Q: The most distinctive feature of this site is a histidine on an exposed loop of the target, which several side chains of the binder reach at once. The target is 6-carboxy-5,6,7,8-tetrahydropterin synthase from a Planctomycetota bacterium, possibly one domain of it, and the binder is a 65-residue miniprotein. What does the starting interface look like?
Target sequence: MDHPILTITHRVHFSAAHRMHNSKLSPERNLEIFGPCNRIHGHNYGVEASLRGPLDPETGMVANLVDLMRVMREEIFEQLDHQLLDEIPWLKDSVISAETLAIAIWKKLARRQDELGAALDLVRVFETEADSAEYRGPASDDC
Starting binder: MKILVLVFYQDLDTGEFDIFVFELDNVENYEDIDFEDLVYDLMRKKFGDGKFKIESINVYVYERN

Here is the predicted structure of the unmutated complex.
């Protein structure tokens, strides 16, 4: 194997508030489904994004992490830190959970794929150190 | 009007950063509210003097309900 395939990961942190709410449901139904999470509450979030690709033997890198760091800072930290997520335009039309946040963040990073230097492989969102959700992009038939 | 206030703070006993959230309902003259004084007083009552450091206060105003 002349060029091993590796994954490299960067993690950012931000703090924000949200509630779990479906605007298509009654207040009573939202309370039944989401319980206390239907009230606005805060998290100290972690977000990991991973890139996957062959090792470049000239540089010794899969990609330059500085580019991933910059994109994640611009699309995640600068937009979400100290915010109410329910007011963020690219989040406000769905139930905001760790799962949906992972999908939404994936989409934000994927639009800037050409800046990342390797294929976006994974986004993982932590609501606590123990609780996370991950998304590997749209389903494909082993493509 | 409803007003949502997010208080981003540091717990000075643990060094941890955290978020305190509260709401005010039926507010008509929100521009007259000194949110810094209000938030400080609420945090002092909740945590005690010298137990917290306020990092930021974010206020959202809604005309819902």
């Amino acid at each position: 194997m002349d060029h091993p395939i590796l994954t490299i990961t960067h993690r950012v942190h931000f703090s924000a508030a949200h509630r779990m709410h479906n605007s298509k449901l009654s207040p009573e139904r939202n309370l039944e489904i989401f319980g206390p999470c239907n009230r606005i509450h805060g998290h100290n979030y972690g977000v990991e994004a991973s890139l996957r690709g062959p090792l470049d033997p000239e540089t010794g890198m899969v990609a330059n992490l500085v580019d991933l760091m910059r994109v994640m800072r611009e699309e995640i930290f600068e937009q979400l830190d100290h915010q109410l997520l329910d007011e963020i335009p690219w989040l406000k039309d769905s139930v905001i959970s760790a799962e949906t946040l992972a999908i939404a963040i994936w989409k934000k990073l994927a639009r800037r794929q050409d800046e990342l230097g390797a294929a976006l492989d994974l986004v993982r969102v932590f609501e606590t150190e123990a609780d996370s959700a991950e998304y590997r992009g749209p389903a494909s038939d082993d493509c | 009007m409803k007003i949502l206030v997010l208080v981003f703070y540091q717990d000075l006993d643990t060094g941890e950063f955290d978020i305190f959230v509260f709401e005010l309902d039926n507010v008509e003259n929100y521009e007259d509210i000194d949110f810094e004084d209000l938030v400080y007083d609420l945090m002092r009552k909740k945590f005690g003097d010298g137990k917290f450091k306020i990092e930021s206060i974010n206020v959202y105003v809604y005309e819902r309900n």

A: That histidine is the target's H82. Binder F8 packs against it, S56 hydrogen-bonds to it, and the N58 side chain hydrogen-bonds to its backbone. Nearby, Y60 bonds to the backbone of the target's L84 and packs on L84 and E87, while Y62 also bonds to E87. L4, L6, I19 and V21 supply hydrophobic contacts, and F17 offers a backbone hydrogen bond to N44. All the structures and outcomes discussed here are computed, not measured, so real binding remains unknown.

Q: Take the mutant with E23R and Y60H. E23 is on strand 2 of the binder, Y60 on strand 3. How does it fare?

A: It scores below the template, which stays as it is. E23 only grazes the target's I40, whereas Y60 holds L84 and E87. The model gives no reliable placement for either new side chain. Histidine lacks tyrosine's phenol group, which may weaken the hold on L84, but the pair can't be separated.

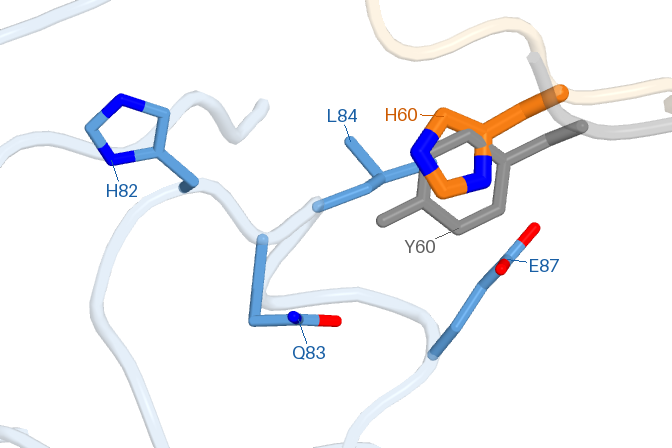
Close-up of Y60H, with the old side chain gray, the new one orange and the target's H82, Q83, L84 and E87 blue. These views use one predicted model apiece and draw its polar contacts as dashes; the text follows the consensus of the predictions, so the two can differ.

Q: What about L4M on strand 1 together with D18E on strand 2?

A: This mutant also scores below the template, so neither substitution is kept. L4 packs on the target's I40 and L84, and D18 sits lightly against N44. Both changes are mild: methionine is still hydrophobic and glutamate still acidic. Neither is placed with confidence, so the contacts don't explain the drop.

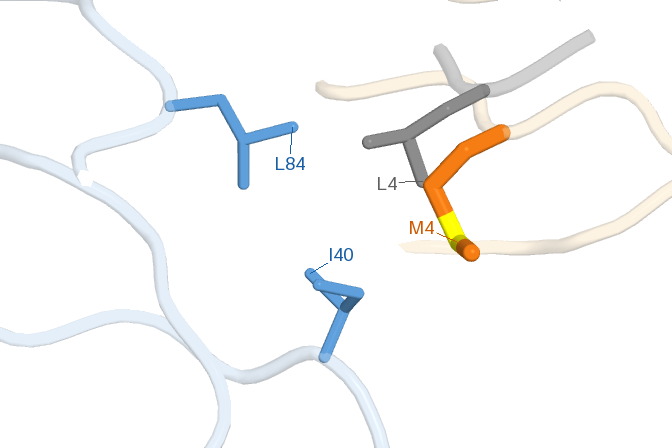
Close-up of L4M beside the target's I40 and L84.

Q: Next is a single substitution, L6M, in the middle of strand 1. Does the template change?

A: No, the mutant scores below it. L6 packs on the target's A17 and L84, and the replacement has no dependable position in the model. Because L6M is alone, the loss belongs to it. Perhaps leucine's compact, branched shape suits this spot better than methionine's flexible chain.

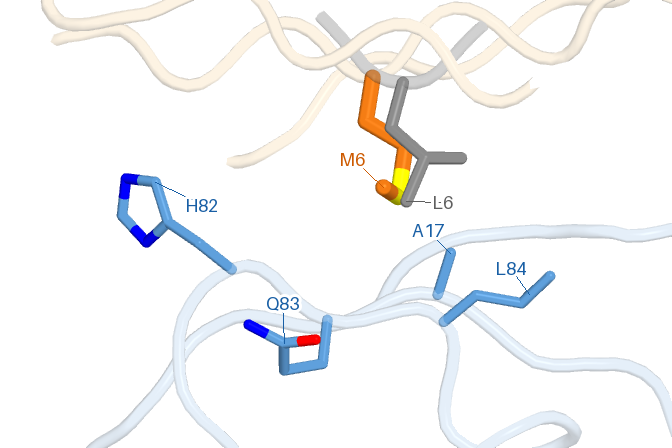
Close-up of L6M with the target's A17, H82, Q83 and L84.

Q: Now two on strand 3: S56D, facing H82, and Y62L, facing E87. What do the predictions say?

A: The mutant scores above the template and replaces it, so D56 and L62 carry forward. D56 keeps the hydrogen bond to the target's H82 and adds packing on it. L62 gives up the bond to E87 for a light touch on I40. Elsewhere V21 gains H41, while F8 and I19 lose A16. An acid may suit a histidine that can carry positive charge, though the two substitutions aren't tested apart.

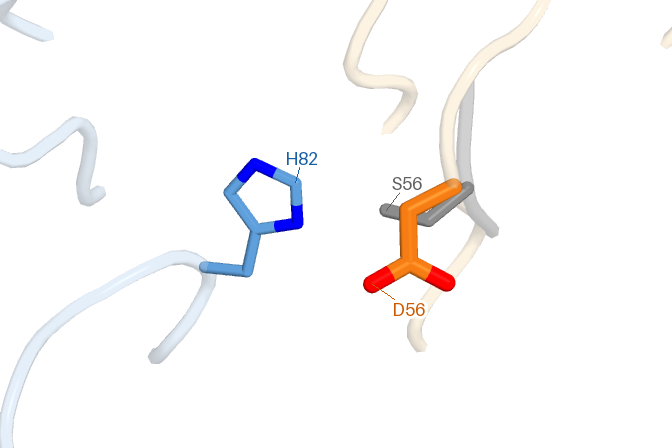
Close-up of S56D beside the target's H82.

Q: On that template, try F8Y on strand 1 with I19H on strand 2. Where does it land?

A: Far below the template, which is unchanged. F8 packs on the target's S15 and H82, and I19 on S15, G42 and H43. Neither replacement gets a trustworthy placement. Both put polar groups where the binder had purely hydrophobic side chains, a plausible cost, but this mutant can't say which substitution matters more.

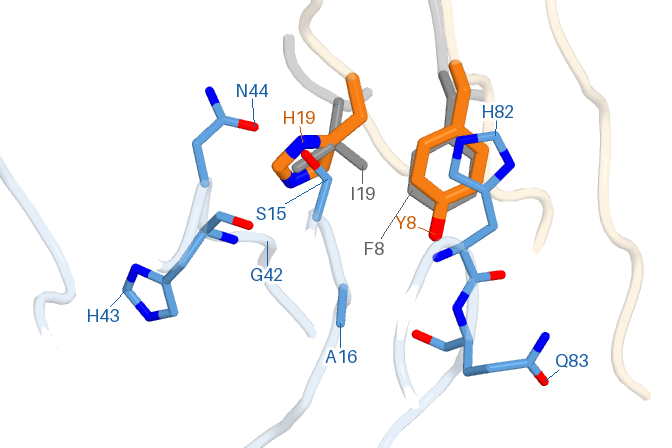
Close-up of F8Y and I19H with the target's S15, A16, G42, H43, N44, H82 and Q83.

Q: Y60R puts a positive charge near the target's E87. Does that help?

A: The mutant scores far below the template, and Y60 stays. The tyrosine bonds to the backbone of L84 and packs on L84 and E87; the arginine has no settled position in the model. Any attraction to E87 doesn't seem to make up for the lost aromatic ring and its hydroxyl. With only one change made, the drop is down to Y60R.

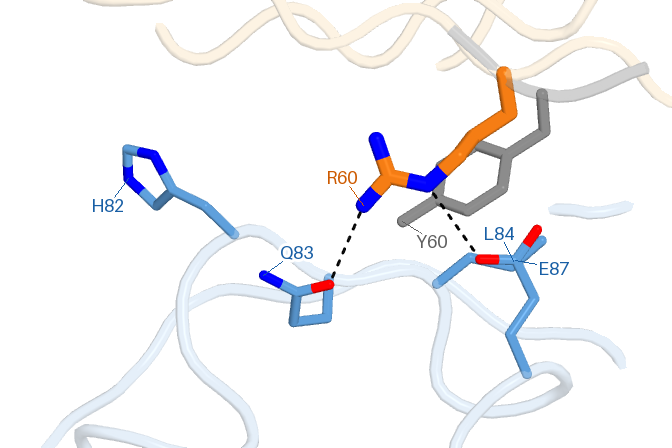
Close-up of Y60R with the target's H82, Q83, L84 and E87.

Q: And the same Y60R combined with F17H on strand 2?

A: Again far below the template, so both residues stay as they were. F17 matters here through its backbone, which hydrogen-bonds to the target's N44. Neither new side chain is confidently placed. Since Y60R alone already brings a large drop, this mutant says little about F17H itself.

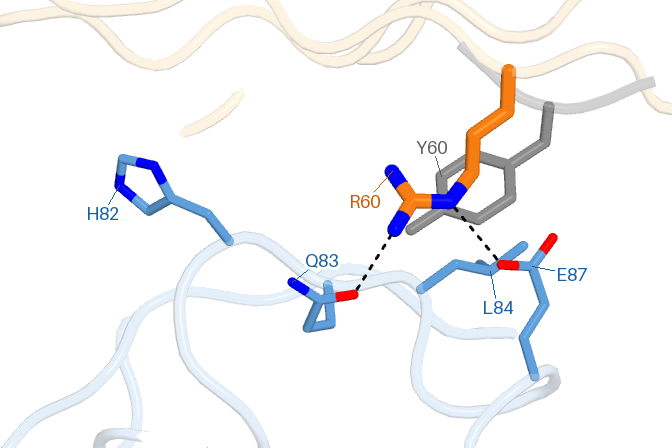
Close-up of Y60R, here made alongside F17H, with the target's H82, Q83, L84 and E87.

Q: Consider L4Y with D56E, one larger ring and one longer acid.

A: The template wins here too, with the mutant scoring below it. Y4 still packs on the target's I40 but loses L84, and E56 still packs on H82 but loses its hydrogen bond. There are gains: I19 reaches A16, and E23 forms a salt bridge with the target's R39. They don't offset the fall. Glutamate's extra length may spoil the bond to H82, though L4Y could equally be at fault.

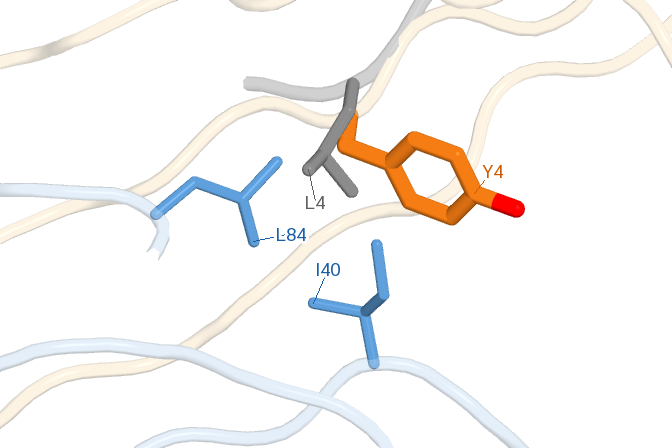
Close-up of L4Y beside the target's I40 and L84.

Q: Then the opposite direction at position 4, L4G, along with F8L.

A: This scores below the template and isn't adopted. G4 merely brushes the target's I40, and L8 keeps H82 but loses S15. L6 picks up H82 and Q83, yet F17 loses its backbone bond to N44, I19 loses G42 and H43, and binder K2 comes near the target's R19, positive against positive. Both substitutions shrink a hydrophobic side chain, which probably costs contact surface.

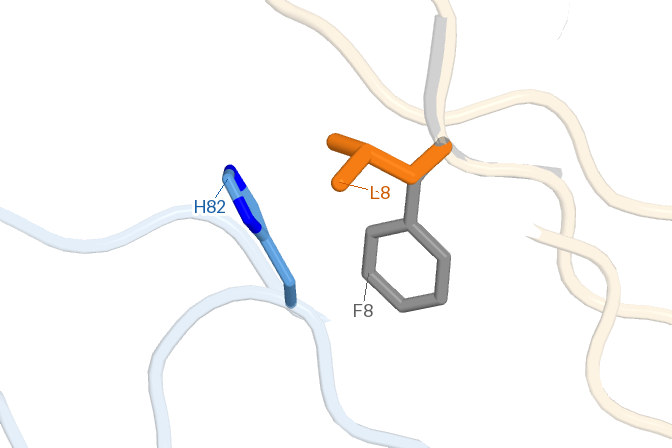
Close-up of F8L beside the target's H82, with the old binder laid onto the new pose.

Q: How about L4V with N58R, the latter beside H82 on strand 3?

A: The mutant scores above the template, so V4 and R58 become part of it. V4 keeps the target's I40 and drops L84. R58 keeps the side-chain hydrogen bond to the backbone of H82 and adds packing on that histidine. Arginine's longer chain probably allows the extra contact, but no mutant separates the two substitutions.

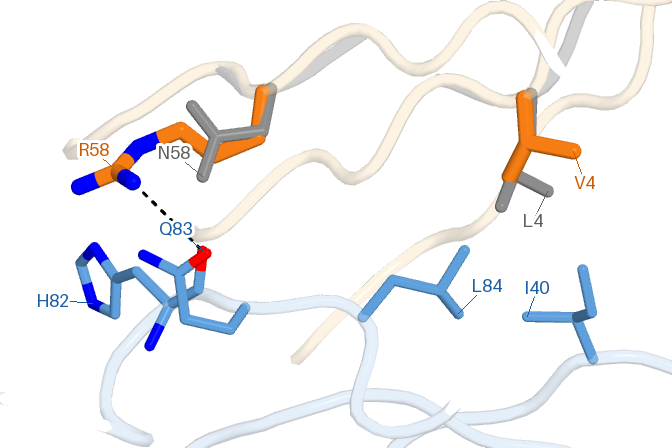
Close-up of L4V and N58R with the target's I40, H82, Q83 and L84.

Q: F8Y returns, this time alone. What happens to the new template?

A: Nothing, because the mutant scores far below it. Y8 still packs on the target's S15 and H82, and its side chain even bonds to the backbone of H82 and Q83. The E23 side chain also gains a bond to the backbone of I40. Against that, F17 loses its backbone bond to N44, and I19 loses H43. The added hydroxyl may disturb more than it secures. This time the loss is clearly F8Y's.

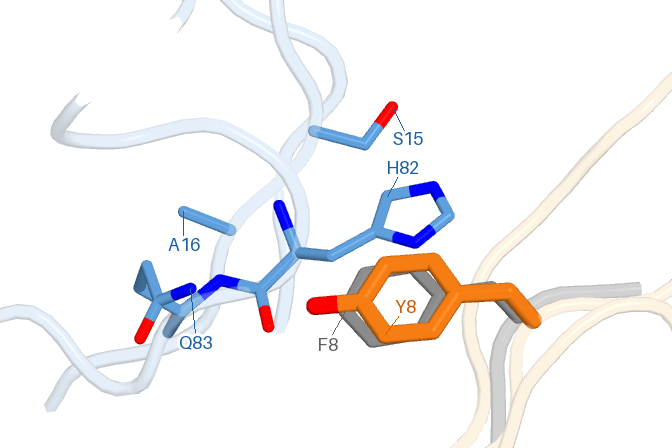
Close-up of F8Y with the target's S15, A16, H82 and Q83.

Q: And V4E, which puts an acid at position 4?

A: It scores below the template, and V4 remains. Glutamate still packs on the target's I40, so the listed contact survives. The likely cost is chemical: a charged group is a poorer partner for isoleucine than a hydrophobic one.

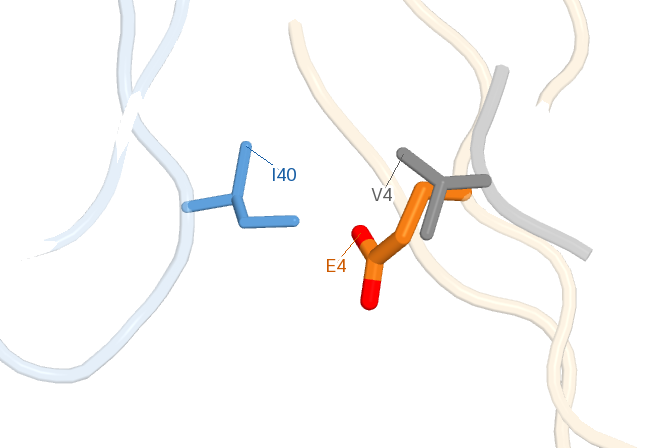
Close-up of V4E beside the target's I40.

Q: What if strand 1 gets bulkier, with V4I and L6F together?

A: The mutant scores far below the template, which is kept. V4 packs on the target's I40, and L6 on A17 and L84; neither replacement has a credible placement. Both add bulk, and the space may not allow it, but the blame can't be divided between them.

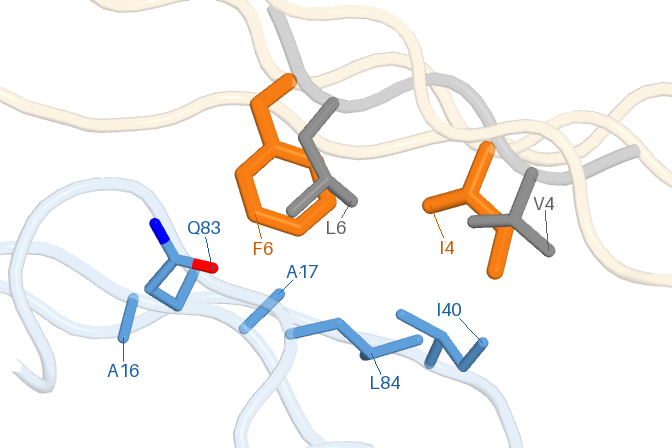
Close-up of V4I and L6F with the target's A16, A17, I40, Q83 and L84.

Q: V21Y also adds bulk, on strand 2. How does that compare?

A: It too scores far below the template, and V21 stays. The tyrosine touches the same target residues as the valine, I40 and H41. The one listed loss is I19's contact with H43, which hardly accounts for so large a drop. Crowding by the bigger ring is possible, but the contacts don't show it.

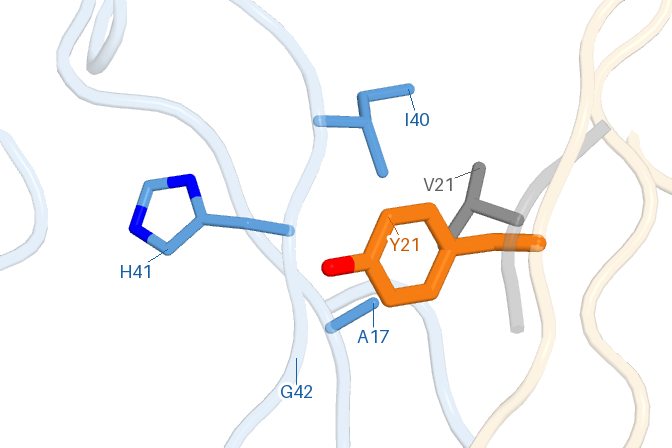
Close-up of V21Y with the target's A17, I40, H41 and G42.

Q: Now K2W, near the start of strand 1. What does tryptophan do there?

A: It lifts the mutant above the template, and W2 carries forward. K2 has no steady contact with the target, while W2 packs on R19 and I40. A large aromatic side chain can suit both an arginine and a hydrophobic neighbour. As the only substitution made, K2W earns the gain itself.

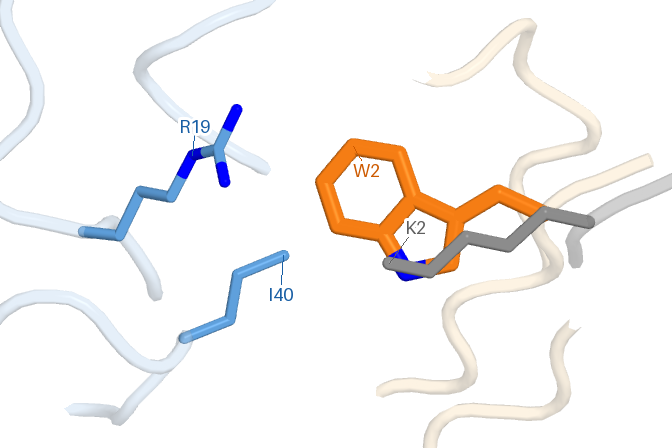
Close-up of K2W beside the target's R19 and I40.

Q: Next, V21Q with D56L: a polar residue for a hydrophobic one, and the reverse.

A: The mutant scores far below the template, so V21 and D56 stay. V21 packs on the target's I40 and H41; D56 bonds to H82 and packs on it. Neither replacement is placed reliably. Each side chain now mismatches what it replaces in polarity, a reasonable suspicion for the fall, though not one that singles out either.

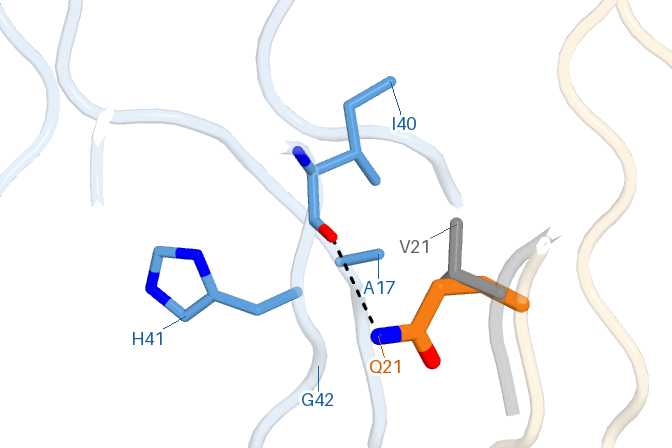
Close-up of V21Q with the target's A17, I40, H41 and G42.

Q: And F8H with D18H?

A: Far below the template, which again stands. H8 keeps S15 and H82 and gains a hydrogen bond to H82; H18 touches the target's N44 as lightly as D18 did. V4 gains L84, L6 trades L84 for Q83, and I19 trades H43 for A16. Histidine is more polar than phenylalanine, which may weaken the packing, but D18H is also in play.

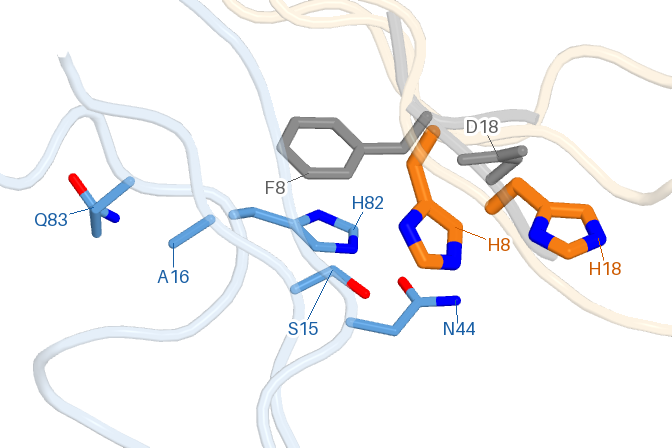
Close-up of F8H and D18H with the target's S15, A16, N44, H82 and Q83.

Q: Which design is best overall, then?

A: The template that includes K2W. It differs from the start by K2W, L4V, S56D, N58R and Y62L, and is predicted to score far above it, with a confidently modelled interface.
Final binder: MWIVVLVFYQDLDTGEFDIFVFELDNVENYEDIDFEDLVYDLMRKKFGDGKFKIEDIRVYVLERN

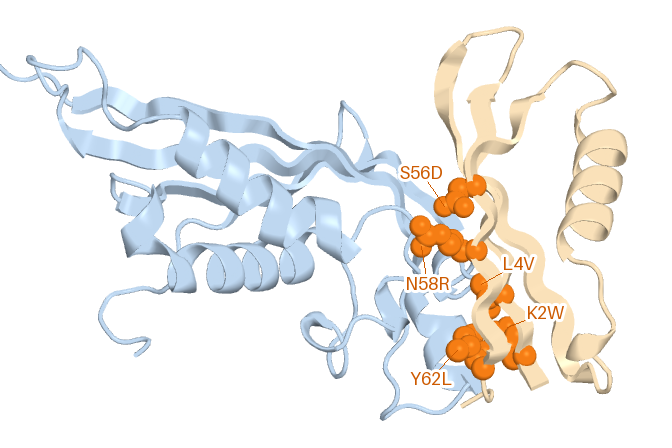
The whole final complex, with the target pale blue, the binder pale orange and the side chains that differ from the start as orange spheres.

Q: So what does this target want from a binder?

A: The predictions favor a hydrophobic strand 1: W2 over the target's R19 and I40, a modest V4 on I40, L6 against A17 and L84, and F8 on S15 and H82. Single substitutions speak against glutamate at 4, methionine at 6 and tyrosine at 8; the other losing changes there came in pairs. On strand 2, they favor I19 and a small V21, and tyrosine at 21 does badly alone. F17 contributes a backbone bond to N44, so its side chain's role stays unclear.

On strand 3, H82 seems to want polar or charged partners that also pack, as D56 and R58 do, though each arrived with another substitution. Y60 should keep its aromatic ring and hydroxyl for L84 and E87, since arginine fails there even alone. L62 is favored only as part of a pair. What to avoid is polarity in the hydrophobic patches, extra bulk at V21, and more positive charge near R19, where the binder's R64 already sits uncomfortably close. An added hydrogen bond is no guarantee either, as F8Y shows.